Q: What are the two sequences?

A: The target is the bacterial UPF0102 protein A2Y95_13105: MRRRTGATGEALARRALEREGYRVLSCNYRCRYGEVDLVAEERGIIAFVEVKTRRGGAFGLPALAVTRAKRGRMIRVALHYLATNRLTGVTARFDVVSVIASSEGWKVEILRNAFSVEEGG

The starting binder is an antibody Fv: VH: EVQLQQSGPELVKPGASVKMSCKASGYNFTDSSMNWVKQSHGKSLEWIGRIIPWANFIFYNQKFKGKATLTVDKSSRTAHMELRSLTSADSALYFCVRPEGLLSNDFAYWGQGTTVTVSS VL: DILLTQSPAILSVSPGERVSFSCRASQSVYNDLHWYQQRTNGSPRLVIKYASQSVSGIPSRFSGSGSGTDFTLSINSVESEDIADYYCQQDEQLRSTFGGGTKLEIK

Predicted structure:
Amino acid sequence: MRRRTGATGEALARRALEREGYRVLSCNYRCRYGEVDLVAEERGIIAFVEVKTRRGGAFGLPALAVTRAKRGRMIRVALHYLATNRLTGVTARFDVVSVIASSEGWKVEILRNAFSVEEGG
Amino acid sequence: EVQLQQSGPELVKPGASVKMSCKASGYNFTDSSMNWVKQSHGKSLEWIGRIIPWANFIFYNQKFKGKATLTVDKSSRTAHMELRSLTSADSALYFCVRPEGLLSNDFAYWGQGTTVTVSS
Amino acid sequence: DILLTQSPAILSVSPGERVSFSCRASQSVYNDLHWYQQRTNGSPRLVIKYASQSVSGIPSRFSGSGSGTDFTLSINSVESEDIADYYCQQDEQLRSTFGGGTKLEIK
């Protein structure tokens, strides 16, 4: 499961999500279409989460962007997760968590609904 | 048994819009996607798009973005497609179609089709 | 978009003959290739799924083969009820496409 640098970022992202009321259902969910860093539930919505870890720099929407190719893979993985776990009739969305390391510690920002299905597919 | 009952034929003028329906029965409506397919007079088949009610996702063929709008009404187990800014090129037979199951990509079940005729 | 090319446009065979329909994809669709029969005034009907899997209610004379980019639908002894248009379809990238179709005629 965890990779070196990404594992620290994912642990911080998980902690931040849990503080915001998410319940993490799976870490590093993988299938033949790719992987998703975190799968979590927030108030009945299943969120598929991309964690972006950076050192320094400013936050911004461009820094939080998910490429078109990655969006397509995340959507396929999400459909696989929902079907395999028999989670029919639930609302799903795609979130991004940005984790920035700086001299003053870690800054974590959660972007809900970072992209829609039409943007990735 | 799985049935997809489509609304009746439509005769419409250029520039107008049409909204057709596809009522599903014999299965849990949220257990599969609903797809729409255009069949032109030359018998070619074109996939228009897919709405996945169990994941709340919508996919469009790029050719039909801005032309077609897909929606579902889960309570009535009915899918809808609206075509706007109609031209003679939109005159065709339109099918609603679903795959066999949740992860299936085959189109196992077809409606009877809705004919749209655009004439001035 | 993944282009599916069907050939030939028309197949003419005698009753009892074996016939094969070709579908070629512009890039690999793995085994995500399905075949449909459409009789005059009817809706398409699924006859082979996932390149080679049988479909309940479809006569055993229908079979499919291929993977990747080259696919074949075969009828090992054509009957008059098989007169129809035949289409291939793929859905590998969440965006489905169809081939142009092949018309089967019986001499």

Binder residues are marked VH or VL and numbered sequentially along each chain; unmarked residues are the target's. All structures and effects on binding here come from computation, not experiment.

Q: Where is the site?

A: It centers on a target helix bearing I75, R76, L79, L82 and A83, with the following loop at T88 and G89, and nearby A92, F94 and V117. CDR-H2 covers the hydrophobic part, CDR-H3 reaches A83, and CDR-L3 meets R76. Each variant is compared with the reference, the best design so far.

Q: Sort VH L102R by prediction: stronger binder, weaker binder, or no change.

A: Stronger, and it becomes the reference. The CDR-H3 leucine only grazes A83 and T88. Arginine rests against A83 and hydrogen-bonds to T88, so a long chain with a polar tip seems to suit this helix end. VL D91 also gains a backbone hydrogen bond to R76.

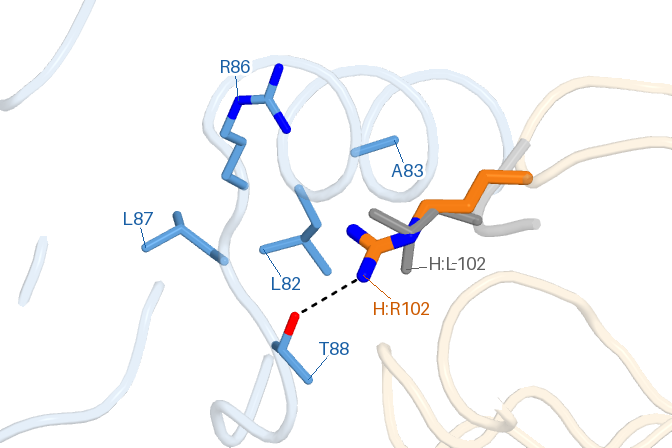
VH L102R near target A83 and T88, with the old side chain gray, the new one orange and target residues blue. These views use one predicted model apiece and draw its polar contacts as dashes; a bond that most other predictions lack is treated as absent in the text.

Q: Would VH R102H be a gain or a loss for binding?

A: A predicted loss. Histidine keeps the A83 contact but loses the bond to T88, probably for lack of reach.

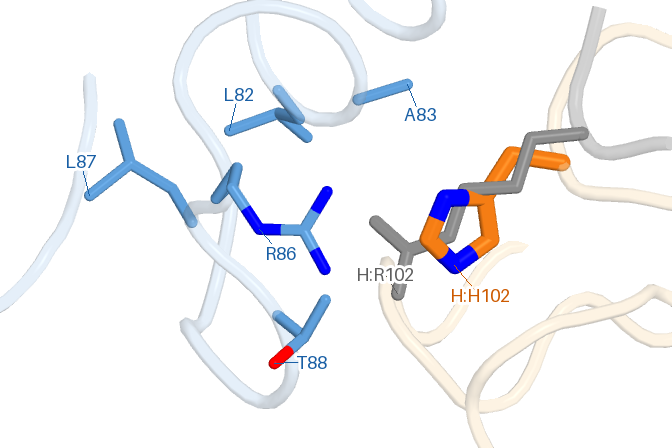
VH R102H near target A83 and T88.

Q: What happens to binding with VH P53K, W54I and N56T together?

A: It likely goes down. In CDR-H2, VH I54 keeps the backbone bond to G89 but misses L79, which tryptophan covers. VH T56 loses asparagine's bonds to the G89 and V90 backbone, and VH K53 loses a faint G89 contact. No single edit can be blamed.

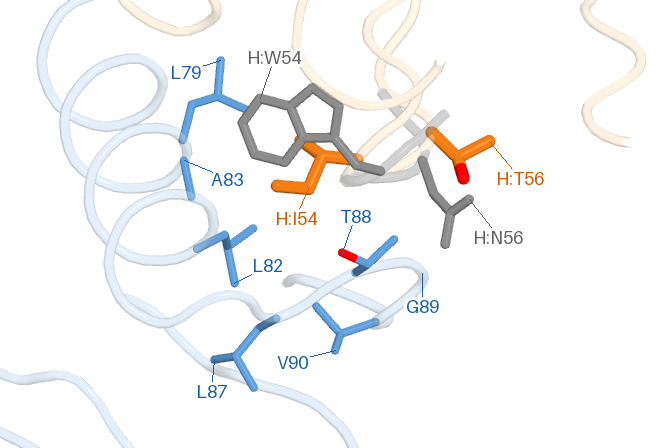
VH W54I and N56T near target L79, G89 and V90.

Q: What does VL R95L do to the strength of the complex?

A: It is predicted to weaken it. This CDR-L3 arginine sits near the like-charged R68 but hydrogen-bonds to the G121 backbone. Leucine loses that bond and only brushes R68. New polar contacts form elsewhere, including a salt bridge from VL D91 to R76, so the cause is unclear.

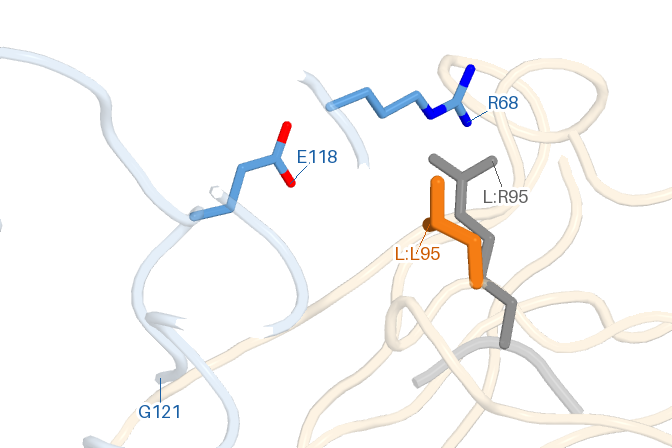
VL R95L near target R68 and G121.

Q: Does VH F57L with VL Y50P and D91L render the binder less effective?

A: Yes, by prediction. VH F57 lies against I75, L79, A92, F94 and V117, while leucine reaches only L79 and V117. VL P50 drops a marginal R32 contact, and VL L91 keeps the backbone bond to R76. Poorer hydrophobic coverage is a plausible cause, though not isolated.

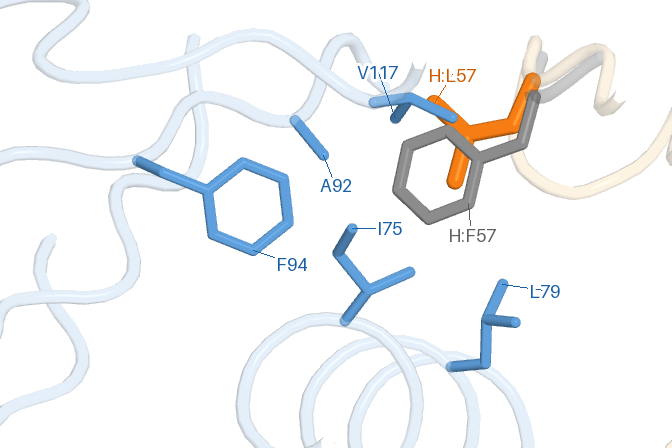
VH F57L near target I75, L79, A92, F94 and V117.

Q: How would binding shift with VL E92N?

A: It would probably strengthen, and this becomes the reference. Oddly, the backbone bonds to R76 from VL positions 91 and 92 disappear, and asparagine hardly meets it. VH R102 gains a bond to the L87 backbone and VL Q93 settles against Y33, so the benefit may be indirect.

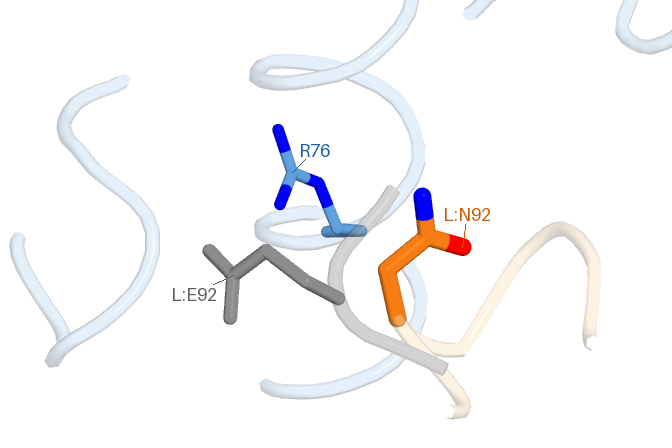
VL E92N near target R76.

Q: Where do predictions sort VH I58V, F59V and R102D together: stronger, weaker or unchanged?

A: Much weaker, with no reliable binding arrangement to inspect. In the reference, VH I58 skims V117, VH F59 covers I75 and V117, and VH R102 bonds to L87 and T88. Shortening all three and reversing a charge could remove several supports at once.

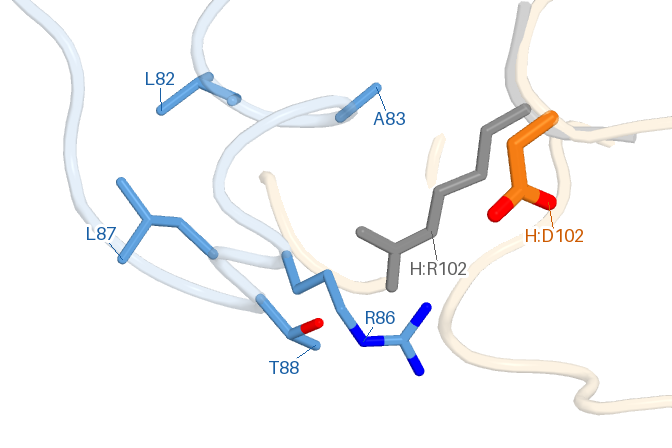
VH R102D near target A83, L87 and T88, with the variant laid onto the earlier design's pose.

Q: Is VH F57W a gain or a loss?

A: Neither, as modelled, so the reference stays. Tryptophan keeps phenylalanine's partners and adds A78, but VH N56 loses its hold on G89, perhaps cancelling the benefit.

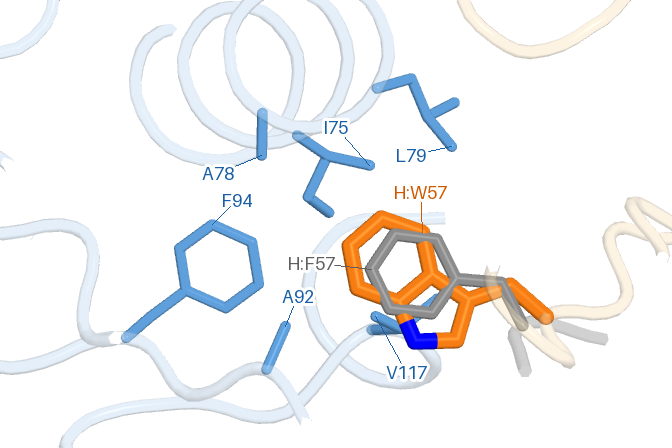
VH F57W near target I75, A78, L79 and F94.

Q: What happens when VH F57W comes with VH W54F and VL Q93M?

A: Binding likely goes up, and all three enter the reference. VH F54 keeps L79, L82, A83 and the G89 backbone bond while adding T88. VH W57 again reaches A78. VL M93 gives up a hydrogen bond to Y33 but still lies against Y33 and R76, whose ring and aliphatic stem can suit methionine. Since VH F57W alone is neutral, the other edits or the combination presumably matter.

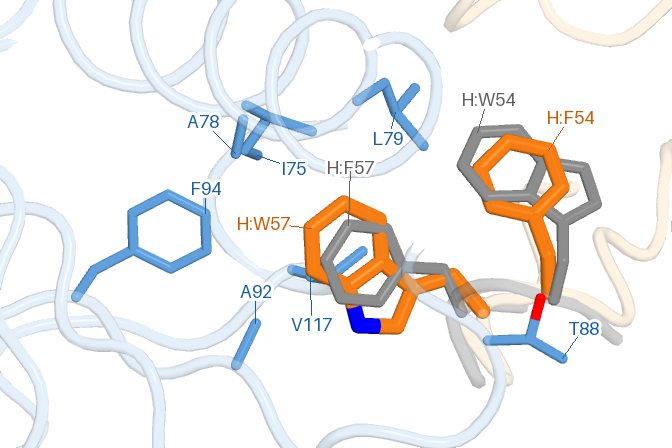
VH W54F and F57W near target A78, L79, T88 and F94.

Q: What does VL R95Y do to the complex's strength?

A: Nothing notable is predicted, and arginine stays. Tyrosine makes no lasting contact, shedding both the G121 bond and the like-charge pairing with R68. That bond therefore seems dispensable, and a poor explanation for leucine's result.

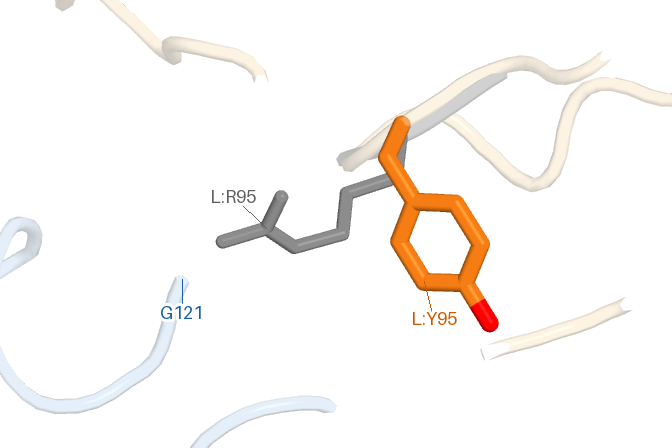
VL R95Y near target G121.

Q: Does VH E100A make the binder less effective?

A: No, it is expected to be about equally effective, and is not kept. Neither residue at this CDR-H3 position steadily touches the target.

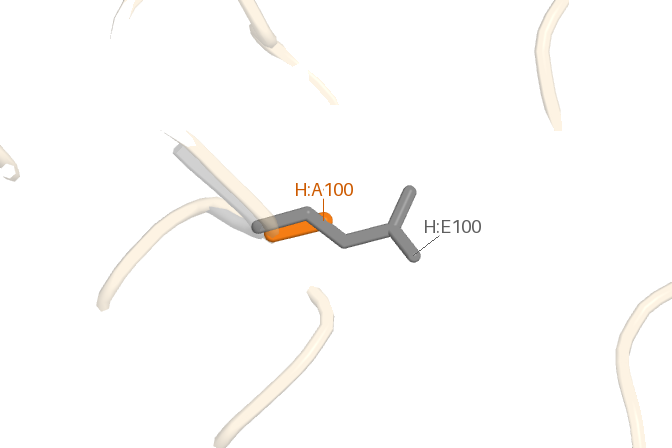
VH E100A, with no target residue close enough to draw.

Q: How would binding shift with VH P53I, VH A55M and VL R95A?

A: It would probably strengthen, making this the reference. VH A55 scarcely reaches L79 and L82, whereas methionine nestles against hydrophobic L82 and V90. VH position 53 stays out of contact, and VL A95 leaves R68 and G121. Some packing is lost, including VH W57 against A78. Methionine's reach may help, but the edits share the credit.

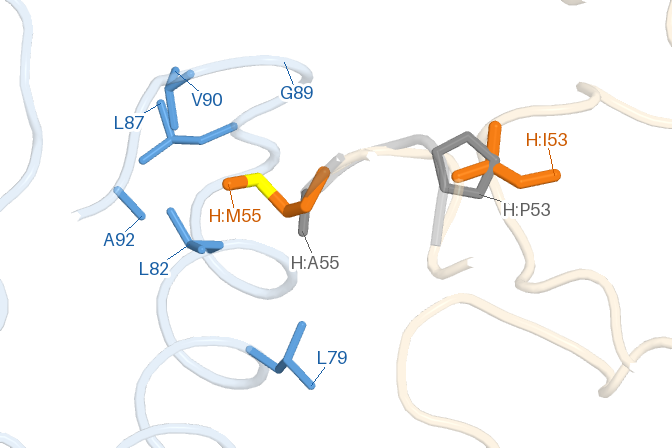
VH A55M and P53I near target L79, L82 and V90.

Q: Is VH R102W predicted to be stronger, weaker or unchanged?

A: Weaker. Tryptophan contacts L87 and T88 and bonds to the L87 backbone, but loses arginine's A83 contact and T88 bond. The binder shifts, taking VH F54 off L79, L82 and A83. The rigid ring may not fit the original arrangement.

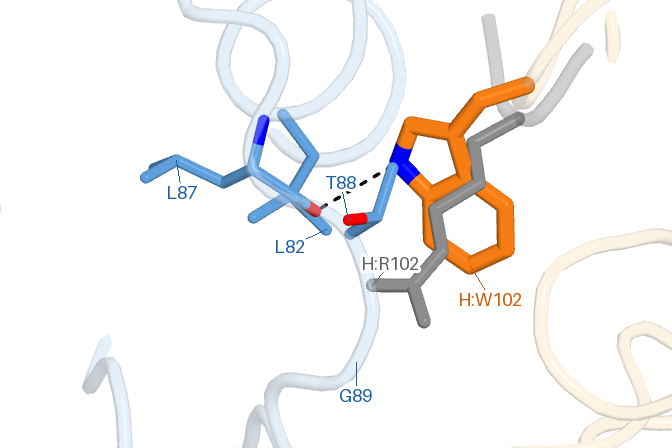
VH R102W near target L87 and T88, with the old binder laid onto the new pose.

Q: Would VH W57Y be a gain or a loss?

A: A large predicted loss. Tryptophan's broad hydrophobic contact shrinks to a glancing touch on A92. The binder moves, and VH F54 loses T88 and its G89 bond. As phenylalanine and tryptophan both fit, tyrosine's hydroxyl may be unwelcome in this nonpolar patch.

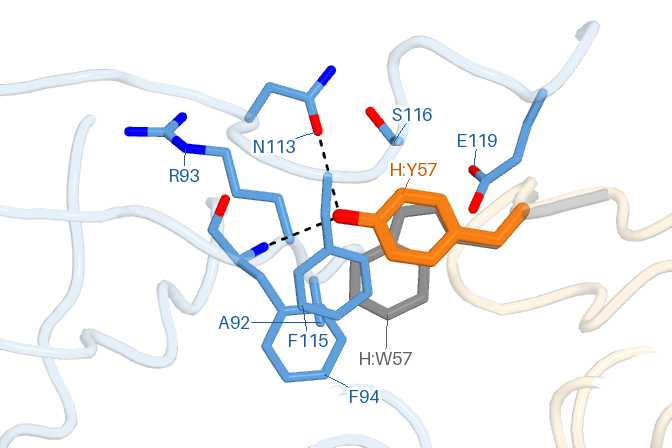
VH W57Y near target A92 and F94, with the old binder laid onto the new pose.

Q: What happens with VH M55L, VL M93K and VL L94V?

A: Binding likely goes down. VH L55 keeps L82 but trades V90 for T91. VL K93 leaves Y33 and brings a positive charge near R76, while VL V94 loses leucine's close fit against G72, I75 and R76. The pose shifts and VH F54 leaves the helix. Any of the three could be responsible.

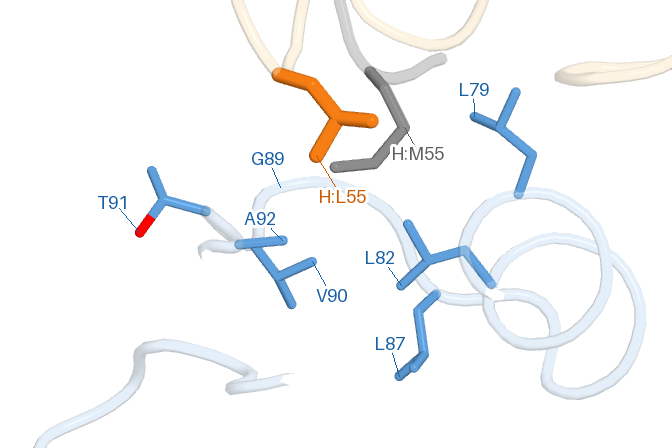
VH M55L near target L82, V90 and T91.

Q: What does VH I52Y do to the strength of the complex?

A: Nothing notable in the prediction, so isoleucine stays. Tyrosine firms up a faint L79 contact, and VH W57 gains A78 and L82. The contacts do not explain why this brings no benefit.

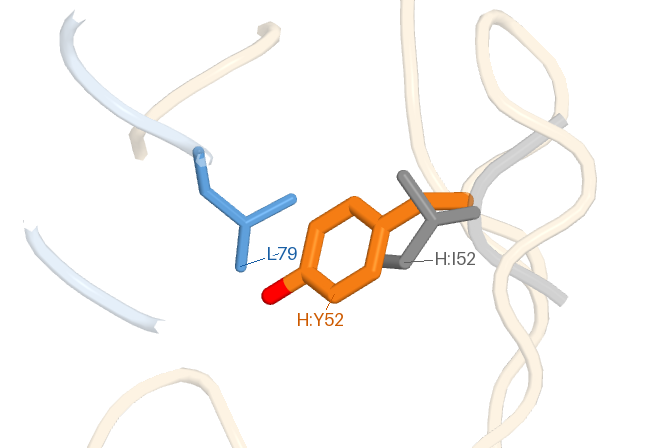
VH I52Y near target L79.

Q: Which design is best overall?

A: The one carrying VH P53I, W54F, A55M, F57W and L102R with VL E92N, Q93M and R95A. It is predicted to bind far better than the start, with a confidently modelled interface.

Its sequence is: VH: EVQLQQSGPELVKPGASVKMSCKASGYNFTDSSMNWVKQSHGKSLEWIGRIIIFMNWIFYNQKFKGKATLTVDKSSRTAHMELRSLTSADSALYFCVRPEGRLSNDFAYWGQGTTVTVSS VL: DILLTQSPAILSVSPGERVSFSCRASQSVYNDLHWYQQRTNGSPRLVIKYASQSVSGIPSRFSGSGSGTDFTLSINSVESEDIADYYCQQDNMLASTFGGGTKLEIK

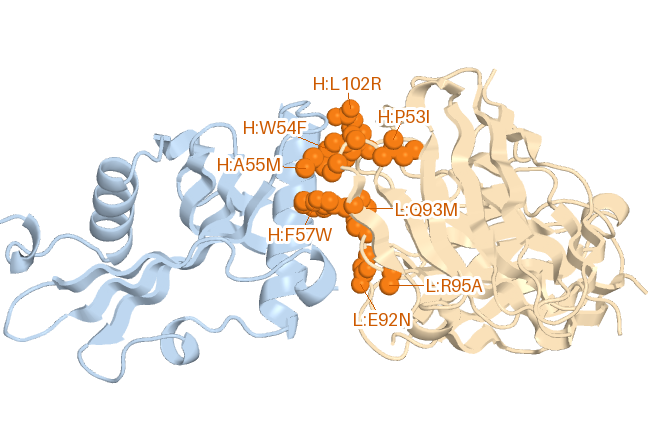
The final complex, with the target pale blue, the binder pale orange and side chains that differ from the start as orange spheres.

Q: What does this target want from a binder?

A: The predictions favor a hydrophobic CDR-H2: tryptophan or phenylalanine at VH 57 over I75, L79, A92, F94 and V117, and an aromatic at VH 54 against L79, L82 and A83, with its backbone bonded to G89. VH M55 and VH F59 extend that surface, though neither is tested alone. They favor arginine at VH 102 for reaching T88, with VH L103 beside H80 and A83.

Around R76, the favored design has neutral VL N92 and nonpolar VL M93 and L94, while VL D32 forms a salt bridge with target R32. The predictions argue against tyrosine at VH 57, histidine or tryptophan at VH 102 and leucine at VL 95, and, less certainly, against shrinking the central hydrophobic side chains.